The surface this binder covers lies on a bacterial dinitrogenase iron-molybdenum cofactor biosynthesis domain-containing protein, and it combines a patch of β-strands with neighboring loops. The binder is a 63-residue miniprotein that lays two helices across it. All structures and binding effects described here are inferred by computation, not observed.

Target sequence: MQIEHTKRPNVAVASFSGIEVDLHIGHARQLLIYGPGENGVVSMLGARSTPEPGGGEARWKALAEVLTDCFALLTSGAGPKPIKVLEDQDIDVFITEGNIKGAVDIVFGGGK

Starting binder: NGQLERDQRRLAELYRMLKRMAKRIQASSGPAPRELREVERARAEYLPLLMKVQRAEREEAAQ

Structure prediction before any mutation:
Amino acid sequence: MQIEHTKRPNVAVASFSGIEVDLHIGHARQLLIYGPGENGVVSMLGARSTPEPGGGEARWKALAEVLTDCFALLTSGAGPKPIKVLEDQDIDVFITEGNIKGAVDIVFGGGK
Amino acid sequence: NGQLERDQRRLAELYRMLKRMAKRIQASSGPAPRELREVERARAEYLPLLMKVQRAEREEAAQ
């Protein structure tokens, strides 16, 4: 049985504060990366720079290429264009707010 | 260990600071540049410390 998340084990989070999902993707210069790592426990793995603003759809395609290890993006807001481009590349966009740990736990199946 | 406990205490303090500052900024229609810089400074300490504590906690659990 193939598990899709084996190839994309991580989640990207847009966060200004570092503790909550509180940033629109259009304003995110950096994304926090959460995932199981080597030991299987979901935790923050690091931060990753995003492409420069401008360029329209090309910016969002470049973002999708930065996030090839991610199955989802958590953000407090996104327009229809980034959503379409990311979802076309198997990155689900979740518009949410609140504590990062809780939101990430839900996405990894802890609270559904 | 004592270092992990001190780091955990500092992490909790930074989390509370960030929570208060983020709530204030969300309630504001135009946060001052100083307020934004304060968040950036606290965030810059918080994130590396979070990763350090996470690593130390895993090492404790593996022993």
């Amino acid at each position: 049985m193939q598990i899709e998340h084996t190839k994309r084990p991580n989640v990207a989070v847009a966060s200004f504060s570092g503790i909550e999902v509180d940033l629109h993707i259009g304003h995110a210069r950096q994304l926090l990366i959460y995932g199981p790592g080597e030991n299987g426990v979901v935790s923050m793995l690091g931060a990753r720079s995003t492409p420069e603003p401008g360029g329209g759809e090309a910016r969002w395609k470049a973002l999708a290429e930065v996030l090839t290890d991610c199955f989802a993006l958590l953000t407090s807001g996104a327009g229809p264009k980034p959503i379409k481009v990311l979802e076309d590349q198997d990155i689900d966009v979740f518009i949410t707010e609140g504590n990062i740990k809780g939101a990430v736990d839900i996405v990894f199946g802890g609270g559904k | 260990n004592g270092q992990l406990e001190r780091d955990q205490r500092r992490l909790a303090e930074l989390y509370r600071m960030l929570k208060r500052m983020a709530k204030r900024i969300q309630a504001s229609s135009g946060p001052a540049p100083r307020e934004l810089r304060e968040v950036e400074r606290a965030r810059a300490e918080y994130l590396p410390l979070l990763m350090k504590v996470q690593r130390a906690e895993r090492e404790e659990a593996a022993q």

In the starting model, the binder's first helix meets the target's loop residues Phe16, Ile19 and Asn99. Its second helix runs from Phe16 across the target's strand residues Gln30, Leu32 and Met44 to Asn39. Each step makes one or more replacements in the baseline, the best design up to that point, and is judged against it.

## Step 1: position 39

The replacement p.Val39His is predicted to stabilize the complex. Val39, in the second helix, simply rests against the target's Phe16. Histidine keeps that contact and adds a hydrogen bond to the Phe16 backbone, plausibly because its ring offers both a flat surface and polar nitrogens.

Other contacts shift too. The binder's Ala22 now meets the target's Phe16 and Ser17, and its Gln26 bonds to the backbone of the target's Asp22, while its Tyr15, Leu18 and Leu36 lose their links to the target's Asn99, Ile19 and Phe16, respectively. His39 enters the baseline.

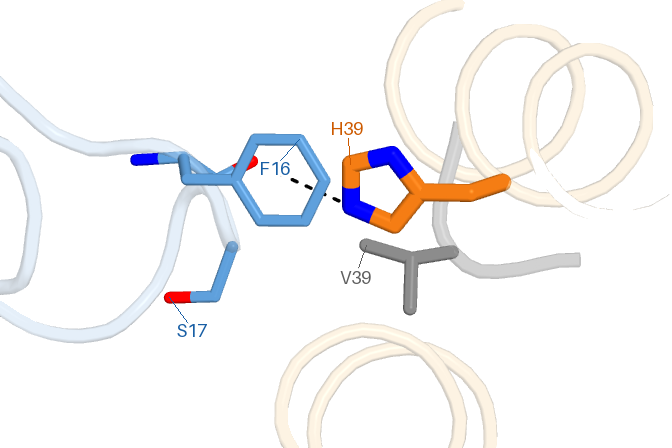
p.Val39His beside the target's Phe16 and Ser17, with the old side chain in gray, the new one in orange and target residues in blue. Throughout, dashed lines are the polar contacts of just the one model drawn; the discussion ignores those that don't recur across predictions.

## Step 2: positions 50 and 51

With p.Leu50Met + p.Met51Phe, predicted affinity is much lower. In the baseline's second helix, Leu50 grazes the target's Tyr34 and Met44, and Met51 lies along its strand from Met44 to Gly46. The variant cannot be placed reliably on the target. A rigid ring may fit this strand less well than flexible methionine, but either replacement could be responsible, and neither is kept.

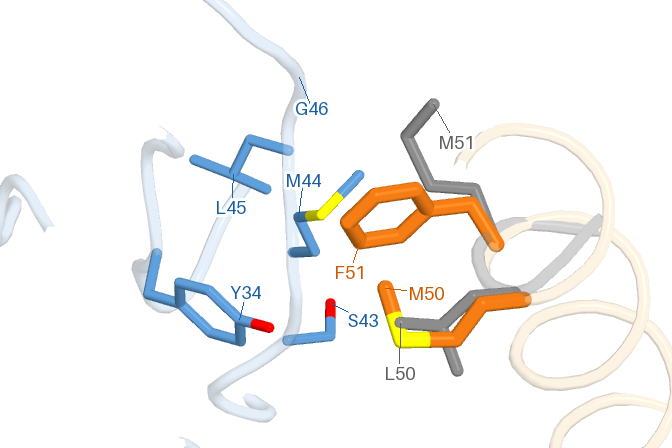
p.Leu50Met + p.Met51Phe overlaid on the baseline's pose, near the target's Tyr34 and Ser43 to Gly46.

## Step 3: positions 43 and 58

The pair p.Arg43His + p.Arg58Tyr is predicted to destabilize the complex severely. The binder's Arg43 hydrogen-bonds to the target's Gln30 and to the backbone of Ser15 and Phe16, whereas Arg58, near the end of the same helix, only brushes the target's Asn39, Val41 and Ser43. No dependable binding arrangement emerges for the variant. Histidine lacks arginine's reach, making position 43 the likelier cause, though this step cannot separate the two. Both arginines stay.

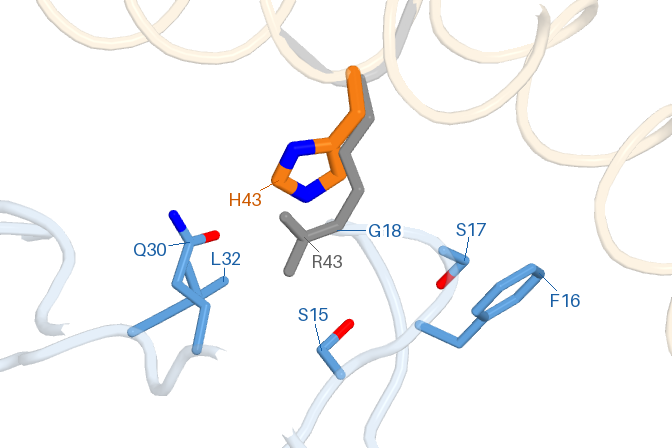
p.Arg43His superimposed on the baseline's pose, with the target's Ser15 to Gly18, Gln30 and Leu32.

## Step 4: position 46

Predicted affinity falls sharply with p.Tyr46Thr. Tyr46 extends from the second helix to sit against the target's Ile19, and without it the model finds no convincing way to dock the binder. Threonine is probably too small to cover this hydrophobic side chain, and its β-branching also suits helices poorly. Tyr46 is retained.

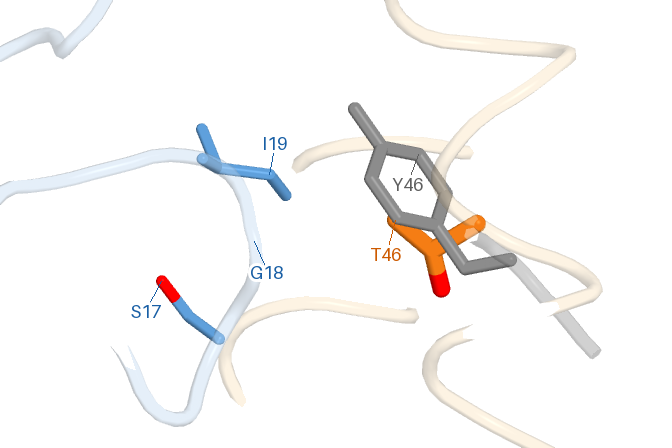
p.Tyr46Thr near the target's Ser17, Gly18 and Ile19.

## Step 5: position 40

The replacement p.Glu40Leu is predicted to destabilize the complex greatly. Neither residue at this second-helix position makes lasting contact with the target. Elsewhere the binder even gains interactions: Tyr15 bonds to the target's Asn99, Leu18 meets Ile19, and His39 touches Ser17. The contacts do not explain the loss, and the baseline keeps Glu40.

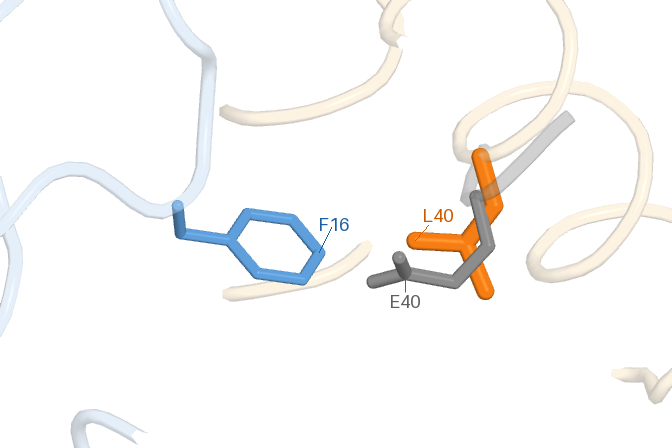
p.Glu40Leu with the target's Phe16.

## Step 6: position 20

For p.Arg20Val, predicted affinity is higher. This first-helix position has no persistent target contact before or after. In the new model, the binder's Tyr15 regains its hydrogen bond to the target's Asn99, Leu18 returns to Ile19, and Gln54 settles against the target's Ser43.

The effect is presumably indirect. The Tyr15 and Leu18 contacts also appeared in step 5, so they cannot by themselves account for the gain. Val20 is carried forward.

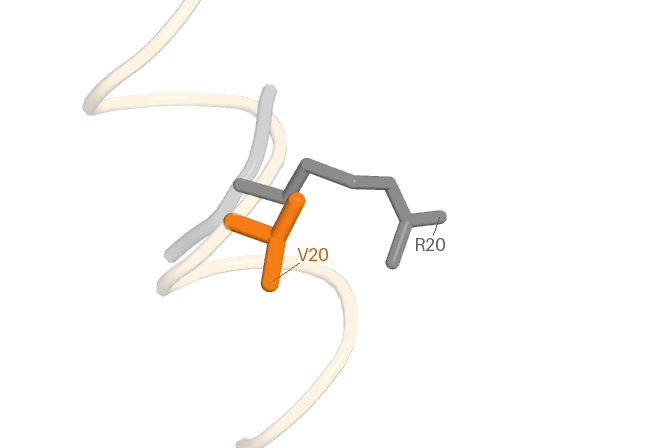
p.Arg20Val, with no target residue near enough to be drawn.

## Step 7: positions 50 and 55

Combining p.Leu50Phe + p.Arg55Ile gives a much lower predicted affinity. In the second helix, Leu50 nestles against the target's Met44, while Arg55 has no regular partner on the target. The variant's position on the target is too uncertain to read contacts from. As in step 2, losing Leu50 accompanies a large drop, which suggests that its shape suits Met44, but again another replacement clouds the inference. The baseline stands.

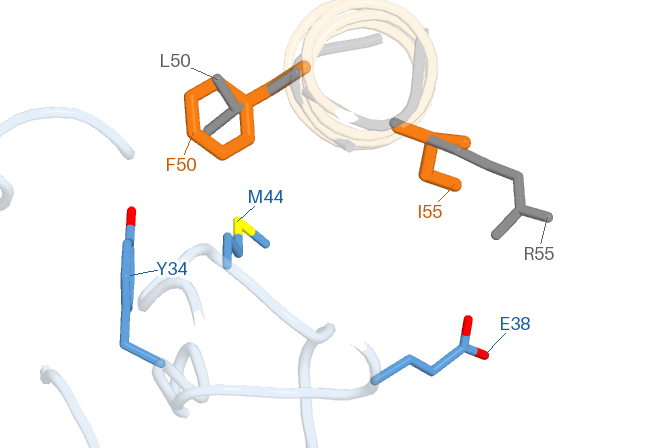
p.Leu50Phe + p.Arg55Ile laid over the baseline's pose, near the target's Tyr34, Glu38 and Met44.

## Step 8: positions 43 and 58

Together, p.Arg43Glu + p.Arg58His are predicted to destabilize the complex strongly. The binder's Arg43 still bonds to the target's Ser15, Phe16 and Gln30, and Arg58 now lies against the target's Asn39 and Val41 and bonds to its Ser43. The variant yields no trustworthy docked structure. Glutamate is shorter than arginine and cannot donate hydrogen bonds to backbone carbonyls, a plausible cause, although His58 may contribute. Neither replacement is adopted.

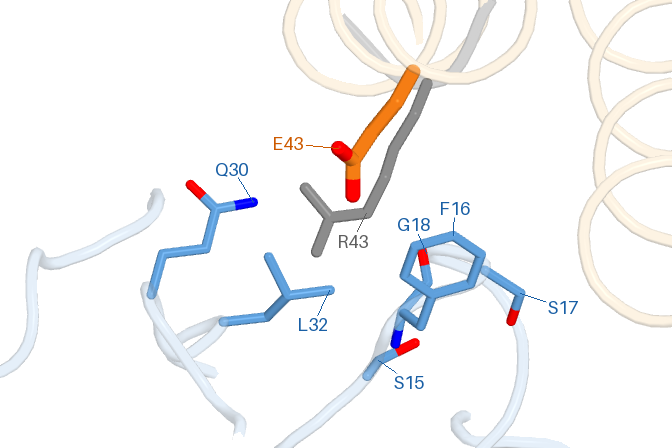
p.Arg43Glu with the target's Ser15 to Gly18, Gln30 and Leu32.

## Step 9: position 15

The replacement p.Tyr15Glu leaves predicted affinity about the same. Tyr15, in the first helix, touches the target's Ile19 and hydrogen-bonds to Asn99. Glutamate keeps the Ile19 contact, presumably through its methylene groups, but loses the bond. That bond seems to be worth little, as is common where water competes for polar groups. With no gain, Tyr15 stays.

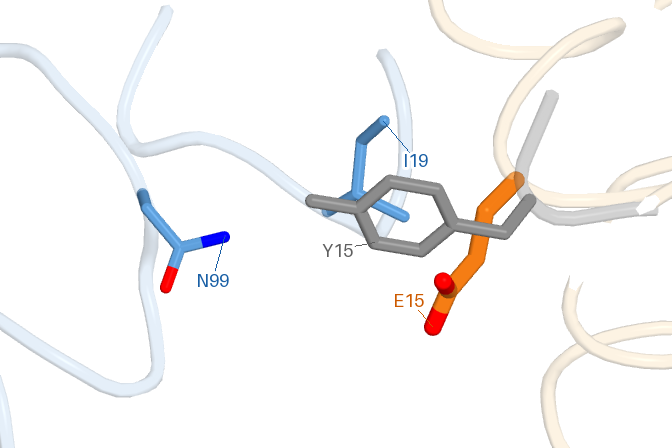
p.Tyr15Glu with the target's Ile19 and Asn99.

## Step 10: position 18

With p.Leu18His, predicted affinity drops steeply. Leu18, in the first helix, sits against the target's Ile19, and the histidine variant has no credible modelled placement. The baseline of step 1 managed without this contact, so its loss alone is an unlikely explanation. A polar ring may instead disrupt the hydrophobic packing around Ile19 or between the binder's helices. Leu18 remains.

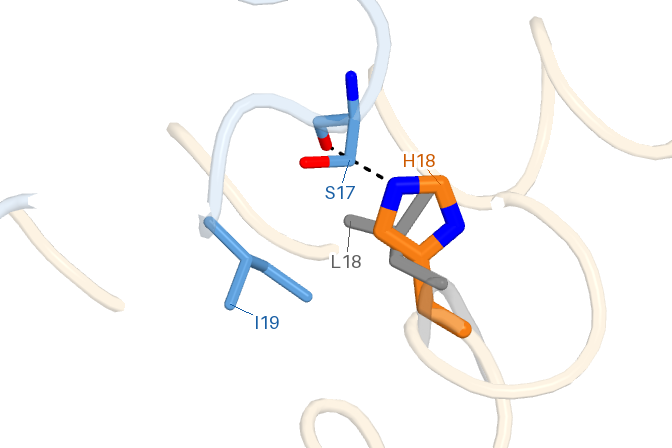
p.Leu18His near the target's Ser17 and Ile19.

## Step 11: positions 22 and 58

The pair p.Ala22Ser + p.Arg58Ala is predicted to stabilize the complex. In the first helix, Ser22 fits against the target's Phe16 and Ser17 just as alanine did. Ala58 gives up arginine's contacts with the target's Val41 and Ser43 and only skims Asn39. Meanwhile the binder's Arg43 gains contact with the target's Ser17, and His39 loses its bond to the Phe16 backbone.

These contacts offer no clear reason for the gain, and neither replacement can be credited alone. Arg58 does appear dispensable, which points further toward position 43 in steps 3 and 8. Both replacements join the baseline.

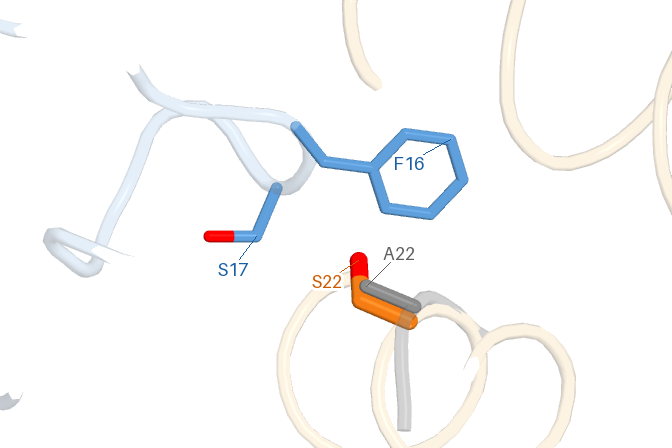
p.Ala22Ser beside the target's Phe16 and Ser17.

## Step 12: position 19

Predicted affinity is essentially unchanged by p.Lys19Arg. Both side chains reach from the first helix to lean on the target's Ile19. Each has a long aliphatic stem and a positive tip, so they probably do the same job. Lys19 is kept.

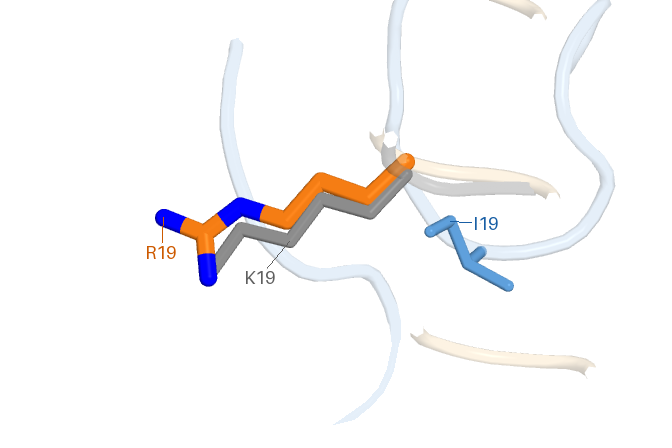
p.Lys19Arg next to the target's Ile19.

## Step 13: positions 15 and 19

The combination p.Tyr15Glu + p.Lys19Phe is predicted neither to stabilize nor to destabilize the complex appreciably. Glu15 holds on to the target's Ile19 but lacks the bond to Asn99, while Phe19 touches both Ile19 and Glu20 of the target. The binder's Lys23 forms a salt bridge with that Glu20, and His39 recovers its backbone bond to Phe16. However, its Leu18 leaves the target's Ile19, and its Arg43 stops resting on Ser17. Gains and losses may cancel, and the baseline is unchanged.

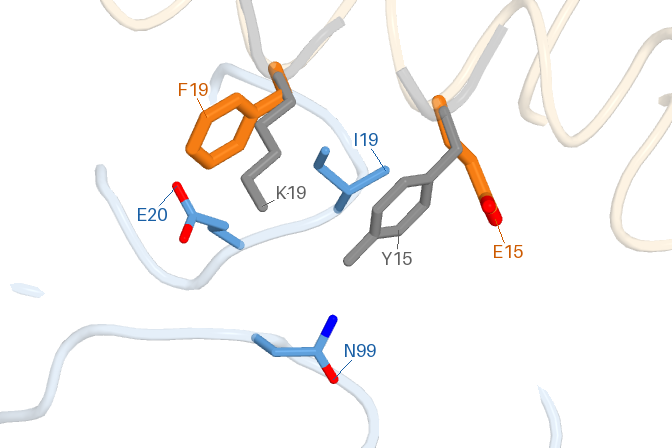
p.Tyr15Glu + p.Lys19Phe with the target's Ile19, Glu20 and Asn99.

## Step 14: position 43

On its own, p.Arg43Asn makes predicted affinity far lower. Asparagine still hydrogen-bonds to the target's loop, at the backbone of Phe16 and Ser17, but the bonds to Ser15 and Gln30 are gone. This step isolates position 43 and suggests that polarity is not enough. Arginine's length and broad, positively charged tip let it bridge loop and strand, which the shorter histidine, glutamate and asparagine are all less able to do. Arg43 is retained.

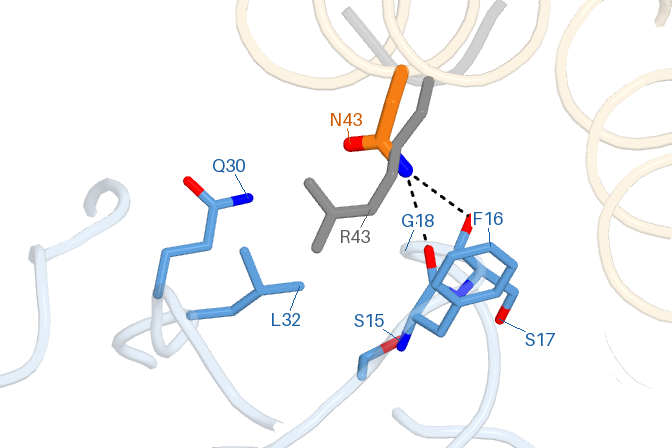
p.Arg43Asn with the target's Ser15 to Gly18, Gln30 and Leu32.

## Step 15: position 15

Applied to the current baseline, p.Tyr15Glu has little effect on predicted affinity. Contact with the target's Ile19 persists and the bond to Asn99 disappears. The binder's His39, Leu18 and Arg43 change contacts just as in step 13, so those shifts do not require Phe19. The baseline keeps Tyr15.

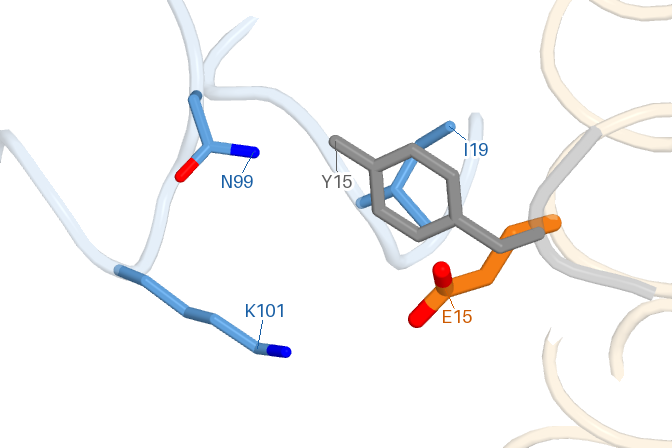
p.Tyr15Glu with the target's Ile19, Asn99 and Lys101.

## Step 16: position 41

With p.Arg41Ala, predicted affinity holds roughly level. Neither side chain at this second-helix position engages the target consistently, and alanine is well suited to a helix, so the arginine seems to contribute little. The replacement is not carried forward.

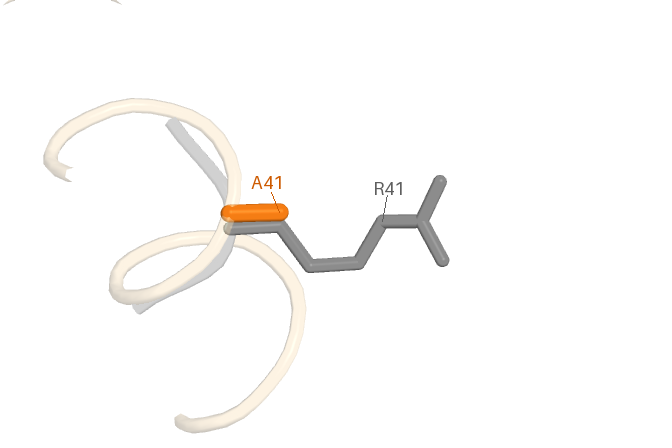
p.Arg41Ala, with no target residue within drawing range.

## The resulting design

The best design overall is the baseline from step 11, carrying p.Arg20Val + p.Ala22Ser + p.Val39His + p.Arg58Ala. Its predicted affinity is much higher than that of the starting binder, and its interface is modelled with confidence.

Final binder: NGQLERDQRRLAELYRMLKVMSKRIQASSGPAPRELREHERARAEYLPLLMKVQRAEAEEAAQ

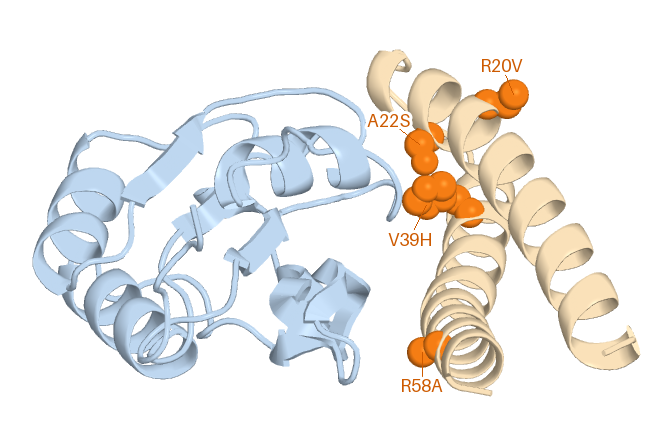
The whole final complex, with the target in pale blue, the binder in pale orange and side chains that differ from the start as orange spheres.

## What this target asks of a binder

The predictions favor arginine at binder position 43, linking the backbone of the target's Ser15 and Phe16 to Gln30. Around the target's Ile19, they favor a large aromatic residue at 46 and leucine at 18, while positions 15 and 19 accept varied side chains of some length. At the target's Phe16, histidine at 39 is preferred to valine, although its hydrogen bond comes and goes. Position 22 is small in every design, and the binder's Ile25 and Gln26, never varied, also cover Phe16.

On the strands, the favored design surrounds the target's Met44 with Leu47, Leu50 and Met51, and Gln54 bonds to its backbone. The evidence here is thinner, since 50 and 51 changed only within pairs and 47 and 54 not at all. Arginine is not needed at 41 or 58.

The predictions argue against shorter side chains at 43, threonine at 46 and histidine at 18, and suggest caution with aromatic rings at 50 and 51. Positions outside the interface also deserve care: valine is favored over arginine at 20, and glutamate strongly over leucine at 40, though none of these residues holds a lasting contact with the target.